Client: The target is hydroxypyruvate isomerase from Gammaproteobacteria, and the binder is a minibinder of 64 residues.
Target sequence: MLMKEDILLLIEPINHFDIPGFHLTGTRQALKLIDDVSCCNLKIQYDIYHMQRMEGELTNTMTQWADKIGHLQIADNPHRGEPGTGEINYEYLFTVIENSDYNGWVGCEYKPQTTTEAGLRWMDPYR
Starting design: MEEVFVIPIKEFPEEVQESLEKLAKYVKEHSPNGVMKVRLARPNEPEPIFYLVLTPDGKVTLYR

A model of the two together, with the target as the first chain:
């Protein structure tokens, strides 16, 4: 059927302040897991909201480990709204991502109170 | 609307079955009270296929 490279398993570190009970809460922990499990189709879903809460160092982490990240997920801190509604400088962050080795997608979480198109308009300058 | 299903690992695409089994074993060994969120995604698609939650008892629960 499909080759291993066509489907990724993405493990996602989740901040334990909002959502207790998840095993993974940080990037270094996820990297160790990937090394321990030793699967070629295993990568990180890096959620900027969660990692802002747990560890910070967003641009350094994303650029250093770009080849281990298979998907970027975004929301703003502290209220988990669209980029631009909180404290994270997404204009700077996105320029860093575009100049990095990361070649995957950036996803937004849908919320019942906002539309997908409204949540994605912050991307218009970078498309 | 979010749908929830418990799926045997053998019913996933064969290319990910070994990786899922290894992850489930890892969760059981390292996080007996915790769970792990996993997504299946194609590298060039903006939307992952679905979410999985691996529990310490080895169950794989699918979320969409």
């Amino acid at each position: 059927m499909l080759m291993k490279e066509d489907i990724l398993l993405l493990i996602e570190p989740i901040n334990h302040f909002d959502i207790p009970g998840f095993h993974l809460t940080g990037t270094r922990q996820a990297l160790k897991l990937i090394d321990d499990v030793s699967c070629c189709n295993l990568k990180i879903q890096y959620d900027i909201y969660h990692m802002q809460r747990m560890e910070g160092e967003l641009t350094n982490t994303m650029t250093q480990w770009a080849d281990k990240i298979g998907h970027l997920q975004i929301a703003d801190n502290p209220h988990r709204g669209e980029p631009g509604t909180g404290e994270i400088n997404y204009e700077y962050l996105f320029t860093v991502i575009e100049n990095s080795d990361y070649n995957g997608w950036v996803g937004c979480e849908y919320k019942p109170q906002t539309t997908t198109e409204a949540g994605l308009r912050w991307m218009d300058p970078y498309r | 609307m979010e749908e929830v299903f418990v799926i045997p690992i053998k019913e996933f695409p064969e290319e990910v079955q070994e990786s899922l089994e290894k992850l489930a074993k890892y969760v059981k060994e390292h996080s007996p009270n915790g769970v792990m969120k996993v997504r299946l995604a194609r590298p060039n698609e903006p939307e992952p296929i679905f979410y999985l939650v691996l529990t310490p008892d080895g169950k794989v629960t699918l979320y969409r």
All structures and binding effects discussed here are computed estimates, and only experiments could confirm them. The first mutant is R39A, in strand 2 of the binder. How does it compare with the starting design?

Consultant: Predicted binding is about level, so R39 stays. In the starting design, R39 pairs backbone to backbone with the target's L10, packs against L10 and Q45, and hydrogen-bonds to Q45 and Q73. A39 keeps the backbone pairing and the L10 packing but loses the side chain's reach to Q45 and Q73. Elsewhere, the binder's P48 now packs on H71 and its Y51 hydrogen-bonds to Q45, which may make up for part of the loss.

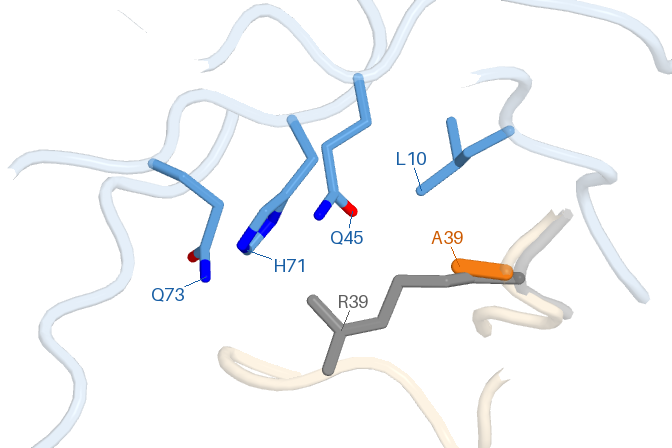
R39A in close-up, with the old side chain gray, the new one orange and the target's L10, Q45, H71 and Q73 blue. Only one of the repeated predictions is pictured each time, with dashes for its possible hydrogen bonds; only those that persist from model to model count as bonds in the text.

Client: Next is K37S+V38I, two neighbors in strand 2. What does this pair do?

Consultant: The predicted effect is positive, and both swaps are carried forward. K37 pairs with the target's E12 through the backbone, forms a salt bridge with it and packs on E12 and F22. S37 keeps the backbone pairing, replaces the salt bridge with a hydrogen bond to E12, and packs on I14 and F22. I38 still packs on L9, as V38 does. A likely reason is that serine is small enough to sit beside F22 and I14 while still satisfying E12, and isoleucine offers L9 a little more oily surface. The two swaps come together, so neither can claim the gain.

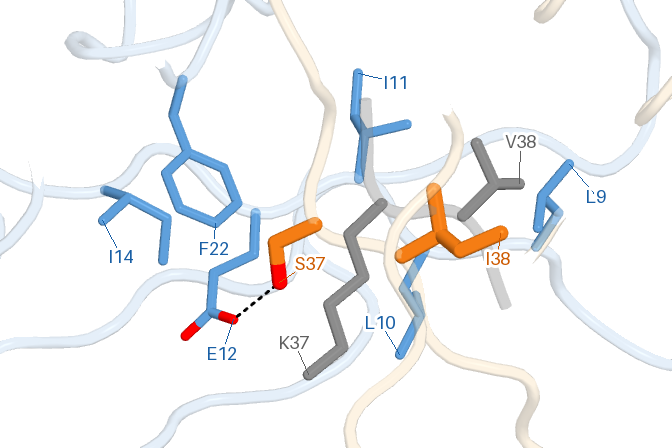
K37S and V38I, with the target's L9, L10, I11, E12, I14 and F22.

Client: Now V35P+M36L, where the loop runs into strand 2. Better or worse than the best design so far?

Consultant: This mutant ranks higher, so P35 and L36 join the best design so far. V35 packs on the target's F22 and has backbone hydrogen bonds with G21 and H23. P35 keeps the F22 packing and the H23 bond but gives up the one with G21. M36 packs on I11 and L33, whereas L36 packs on H23, L24 and L33. Leucine's compact, oily side chain probably suits that pocket, though the pair doesn't show which swap matters more.

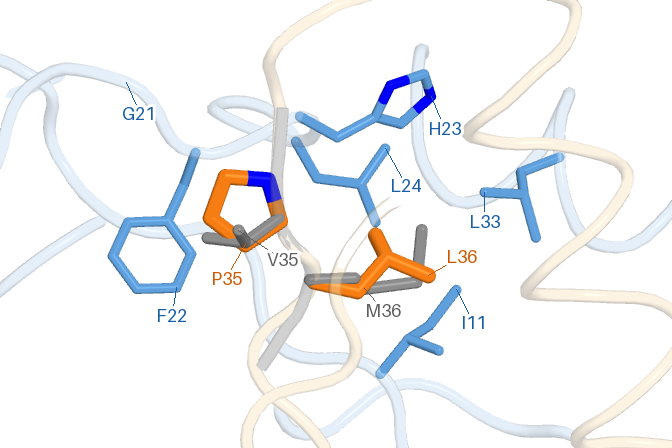
V35P and M36L, with the target's I11, G21, F22, H23, L24 and L33.

Client: What about L36Y+L40D, both in strand 2?

Consultant: It ranks far lower, and neither swap is kept. L36 packs on the target's H23, L24 and L33, while L40 packs on I7, L9 and W122. With Y36 and D40 in place, the model finds no reliable way to dock the binder, so there are no new contacts to read. Putting a charged aspartate among oily residues is a plausible cause, and tyrosine's extra bulk may add to it, but the pair can't divide the blame.

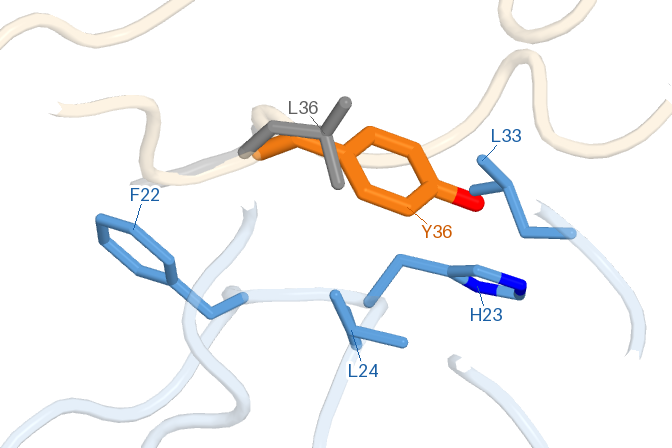
L36Y, with the target's F22, H23, L24 and L33.

Client: Then E15K+L36R, one swap in helix 1 and one in strand 2?

Consultant: This pair is predicted to weaken binding by a large margin, so E15 and L36 remain. E15 packs on the target's I7, and its backbone hydrogen-bonds to N41. L36 again covers H23, L24 and L33. As with the previous mutant, no trustworthy docked arrangement emerges. An arginine facing L24 and L33 would bring charge to an oily patch, which may explain much of the loss, but the share due to K15 is unknown.

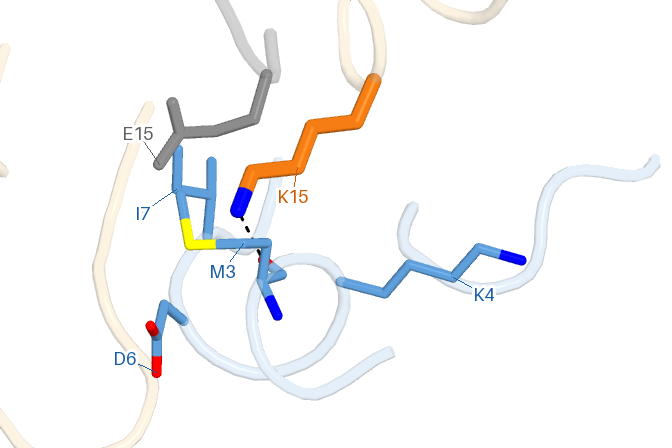
E15K, with the target's M3, K4, D6 and I7.

Client: How does E11V+R42K do, with both swaps in loops?

Consultant: There is no real change in predicted binding, and the best design so far stands. E11 hydrogen-bonds to the target's Y126, and V11 has no lasting contact to replace that. R42 only grazes D6, I7 and G119, and K42 is just as loosely placed, near E5 and D6. Some helix 1 contacts also move: E15 leaves I7, while L23 trades L9 and I11 for V37. Both positions seem to lie at the edge of the interface, where such swaps cost little.

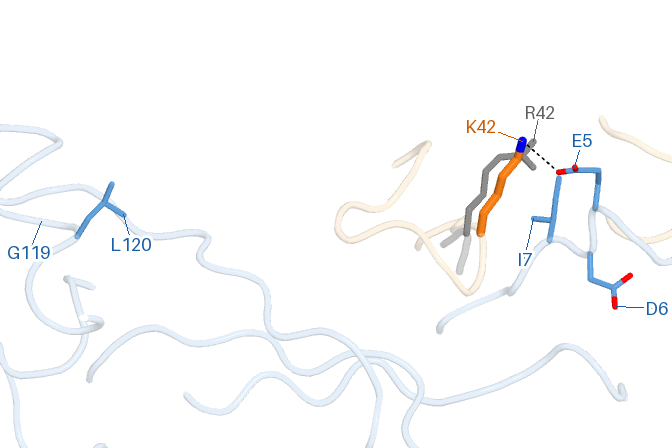
R42K, with the target's E5, D6, I7, G119 and L120.

Client: And S31D+F50K, in a loop and in strand 3?

Consultant: This one comes out roughly even, so S31 and F50 stay. D31 does what S31 does, hydrogen-bonding to the target's H23 and packing on it. F50 packs on L120 and M123, but K50 turns up only loosely near Q73, C108 and E109. The binder's P48 gains packing on L10. Losing the phenylalanine's contacts without a visible penalty suggests that they add little here, although an effect from D31 could be masking a cost.

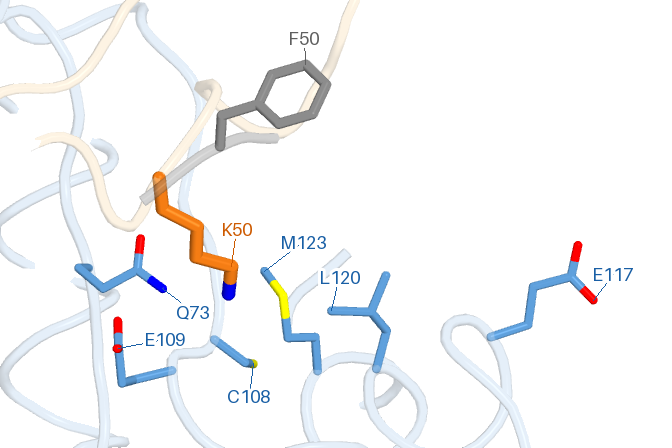
F50K, with the target's Q73, C108, E109, E117, L120 and M123.

Client: Next comes L20R+R39T, in helix 1 and strand 2. Where does it land?

Consultant: Far below the best design so far in predicted binding, so it is dropped. L20 packs on the target's L9, which R20 merely brushes. T39 keeps the backbone pairing and packing with L10 and gains a hydrogen bond to Q45, but loses R39's salt bridge with E12. V16 picks up L9, while E15 lets go of I7 and V27 of H23. Swapping an oily side chain for a charged one against L9 is the likelier problem, though this pair alone can't prove it.

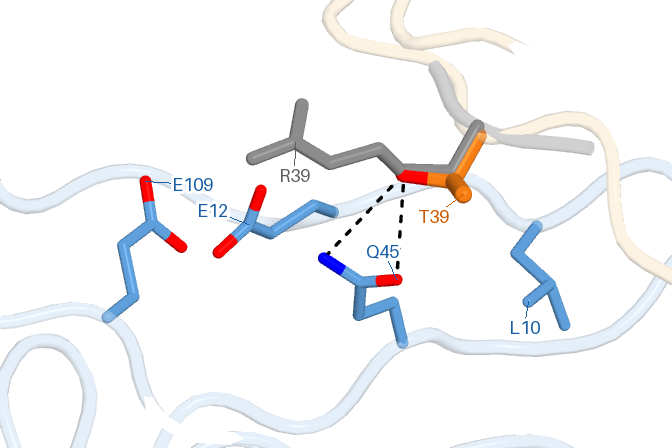
R39T, with the target's L10, E12, Q45 and E109.

Client: P46R is a single swap, in a loop. Does it matter?

Consultant: Hardly, since its predicted binding matches that of the best design so far, which keeps P46. Both P46 and R46 pack on the target's W105. Arginine's long side chain can lie against an aromatic ring much as proline does, which may be why the exchange is neutral. In helix 1, L23 loses its packing on I11 and L33, with no clear effect on the ranking.

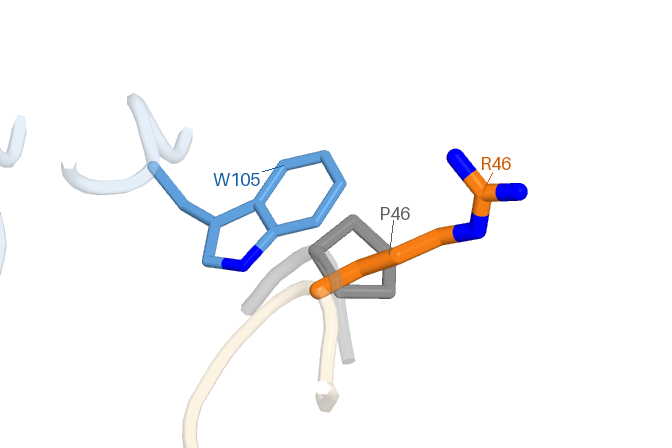
P46R, with the target's W105.

Client: What happens with L36W+R39Q, both in strand 2?

Consultant: Affinity is expected to fall sharply, and the pair is rejected. W36 still packs on the target's H23 and L33 but loses L24. Q39 keeps the backbone pairing with L10 and hydrogen-bonds to Q45, yet gives up the packing on L10 and the salt bridge with E12. Nearby, L23 loses L9 and I11, and V27 loses H23. Tryptophan is oily enough for this pocket but may be too large for it. Q39 could also contribute.

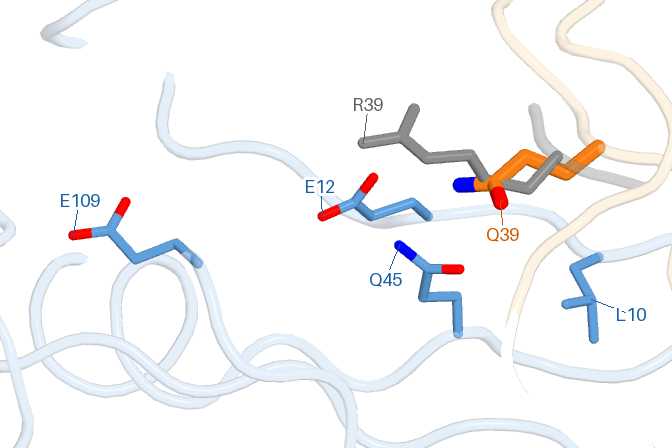
R39Q, with the target's L10, E12, Q45 and E109.

Client: R42K+E45Q puts two swaps in the loop after strand 2. What is the verdict?

Consultant: It is close to a tie, so R42 and E45 are retained. K42 just grazes the target's D6, much as R42 grazes D6, I7 and G119. At position 45 of the binder, glutamate and glutamine make the same backbone hydrogen bond to W105, so the change of side chain leaves that contact alone. L23 loses I11. Both swaps are mild in chemistry, and R42K keeps the positive charge, which fits the flat result.

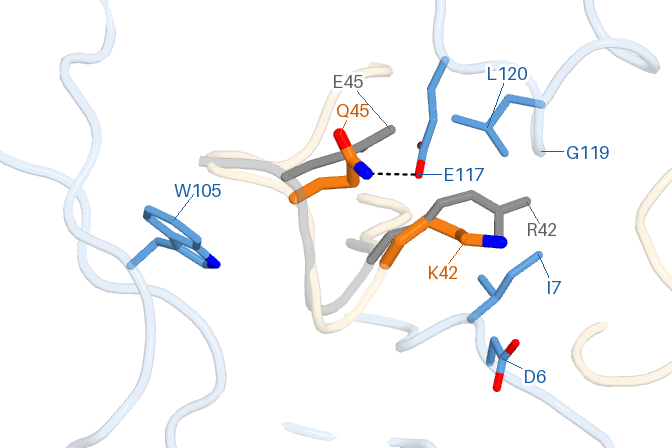
R42K and E45Q, with the target's D6, I7, W105, E117, G119 and L120.

Client: Now L20R by itself, in helix 1?

Consultant: Predicted binding is weaker, and L20 stays. R20 again only skims the target's L9, where L20 packs properly. V16 gains packing on L8 and L9, but L23 loses I11, Y26 loses its hydrogen bond to D36, and V27 loses H23. With no partner swap involved, the drop belongs to L20R, probably because a charged side chain is a poor match for leucine. L20R+R39T fares worse still, so T39 may add a cost of its own.

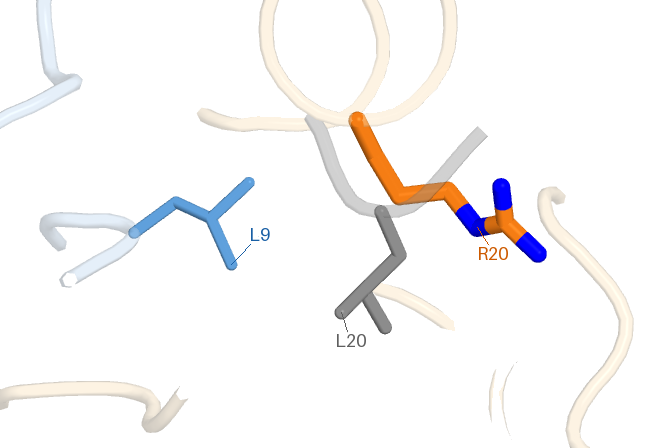
L20R, with the target's L9.

Client: And A41E, in strand 2?

Consultant: This swap is predicted to strengthen binding, and E41 is carried forward. Its backbone pairing with the target's L8 is unchanged, but where A41 packs on L10 alone, E41 packs on both L8 and L10. The binder also shifts on the target: R42 forms a salt bridge with E5, R39 packs on H71, and S19 moves from C39 to L9, while P13 and E15 leave I7. A longer side chain covering more of the strand may account for the gain, though the shift makes the cause less certain.

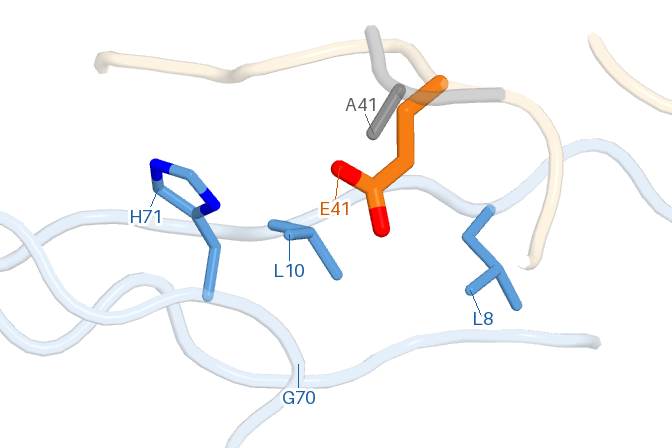
A41E, with the target's L8, L10, G70 and H71.

Client: With E41 in place, how does P32S+P46R compare?

Consultant: It ranks lower, so both prolines stay. P32 packs on the target's H23 and hydrogen-bonds to it through its backbone. S32 keeps a hydrogen bond to H23 but loses the packing. R46 still packs on W105, and the salt bridge from R42 to E5 disappears. P46R alone is neutral in the earlier background, so suspicion falls on P32S, perhaps because serine offers the histidine less nonpolar surface. That remains an inference.

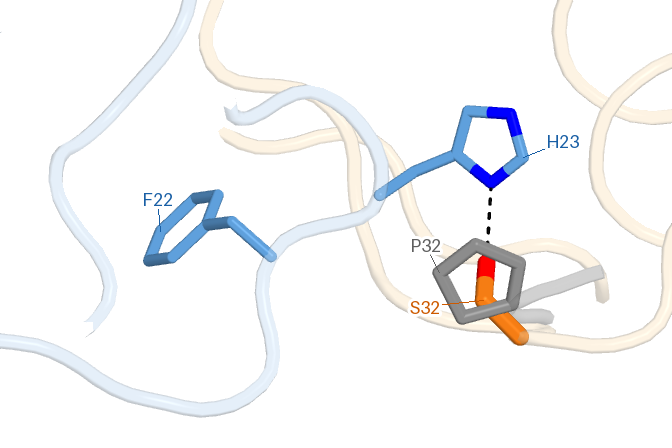
P32S, with the target's F22 and H23.

Client: Y26D, in helix 1?

Consultant: The predicted effect is negative, and Y26 is kept. Y26 packs on the target's L33, D36 and V37 and hydrogen-bonds to D36. D26 keeps only the L33 packing, gains a hydrogen bond to H23, and places its negative charge close to that of D36. L36 moves from H23 and L33 to I11, and R42 loses E5. Repulsion between the two aspartates, along with the lost aromatic surface, is a reasonable explanation.

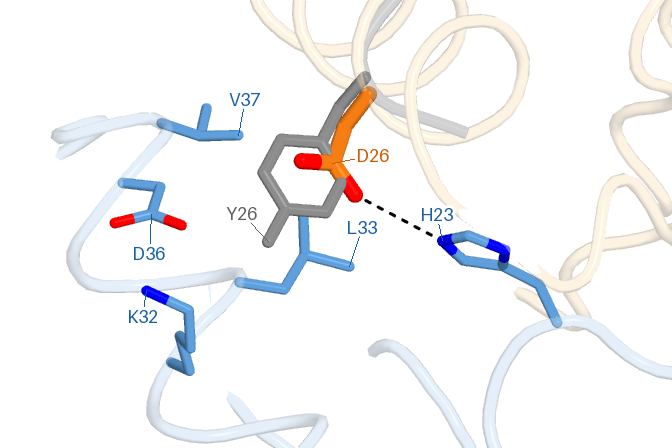
Y26D, with the target's H23, K32, L33, D36 and V37.

Client: What about E41R+E45L, in strand 2 and the loop after it?

Consultant: This mutant is expected to reduce affinity, so E41 and E45 remain. R41 keeps the backbone pairing with the target's L8 and the packing on L10, and adds packing and a hydrogen bond to H71, but no longer packs on L8. L45 only grazes W105, as E45 does. The binder shifts again: P13 gains I7, S19 trades L9 for C39, and R39 gains a salt bridge with E12, while K22 loses V37 and L23 loses L42. With contacts both gained and lost, the model gives no clear reason for the drop.

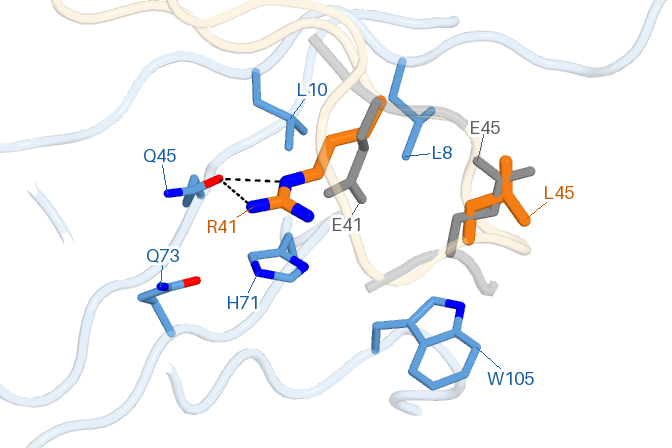
E41R and E45L, with the old binder laid onto the new pose, near the target's L8, L10, Q45, H71, Q73 and W105.

Client: Which design comes out on top, and what does this target want from a binder?

Consultant: The best is the A41E mutant, which also carries V35P, M36L, K37S and V38I. It ranks far above the starting design in predicted binding.
Final design: MEEVFVIPIKEFPEEVQESLEKLAKYVKEHSPNGPLSIRLERPNEPEPIFYLVLTPDGKVTLYR

The predictions favor a strand 2 that pairs through its backbone with the target's L8, L10 and E12, flanked by a helix with an oily face. Position 20 needs an oily side chain against L9, and arginine there is costly even alone. Position 26 favors tyrosine, which packs on L33 and V37 and bonds to D36, so avoid adding a negative charge there.

Leucine is the best choice seen at position 36, facing H23, L24 and L33. Tyrosine, arginine and tryptophan all appear in mutants that fall far behind, though always with a second swap. Keep position 40 oily too, against I7 and L9, with the same caution about the evidence. Proline at 35, serine at 37 and isoleucine at 38 come from successful pairs, so their separate shares are unknown. Proline at 32 looks worth keeping beside H23. Glutamate at 41 helps by itself, while arginine there appears only in a weaker pair.

Other positions look more forgiving. R39A and P46R are neutral alone, and changes at 11, 31, 42, 45 and 50 appear in neutral pairs. These are the places to adjust other properties of the binder, while the oily contacts around L9, L24 and L33 are the ones to protect.

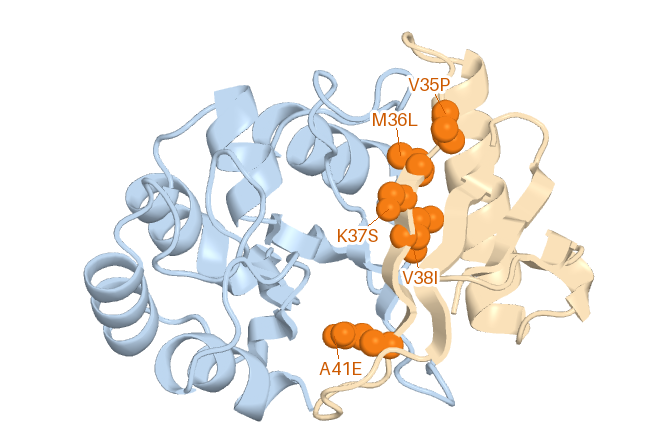
The whole final complex, with the target pale blue, the binder pale orange and the side chains that differ from the start as orange spheres.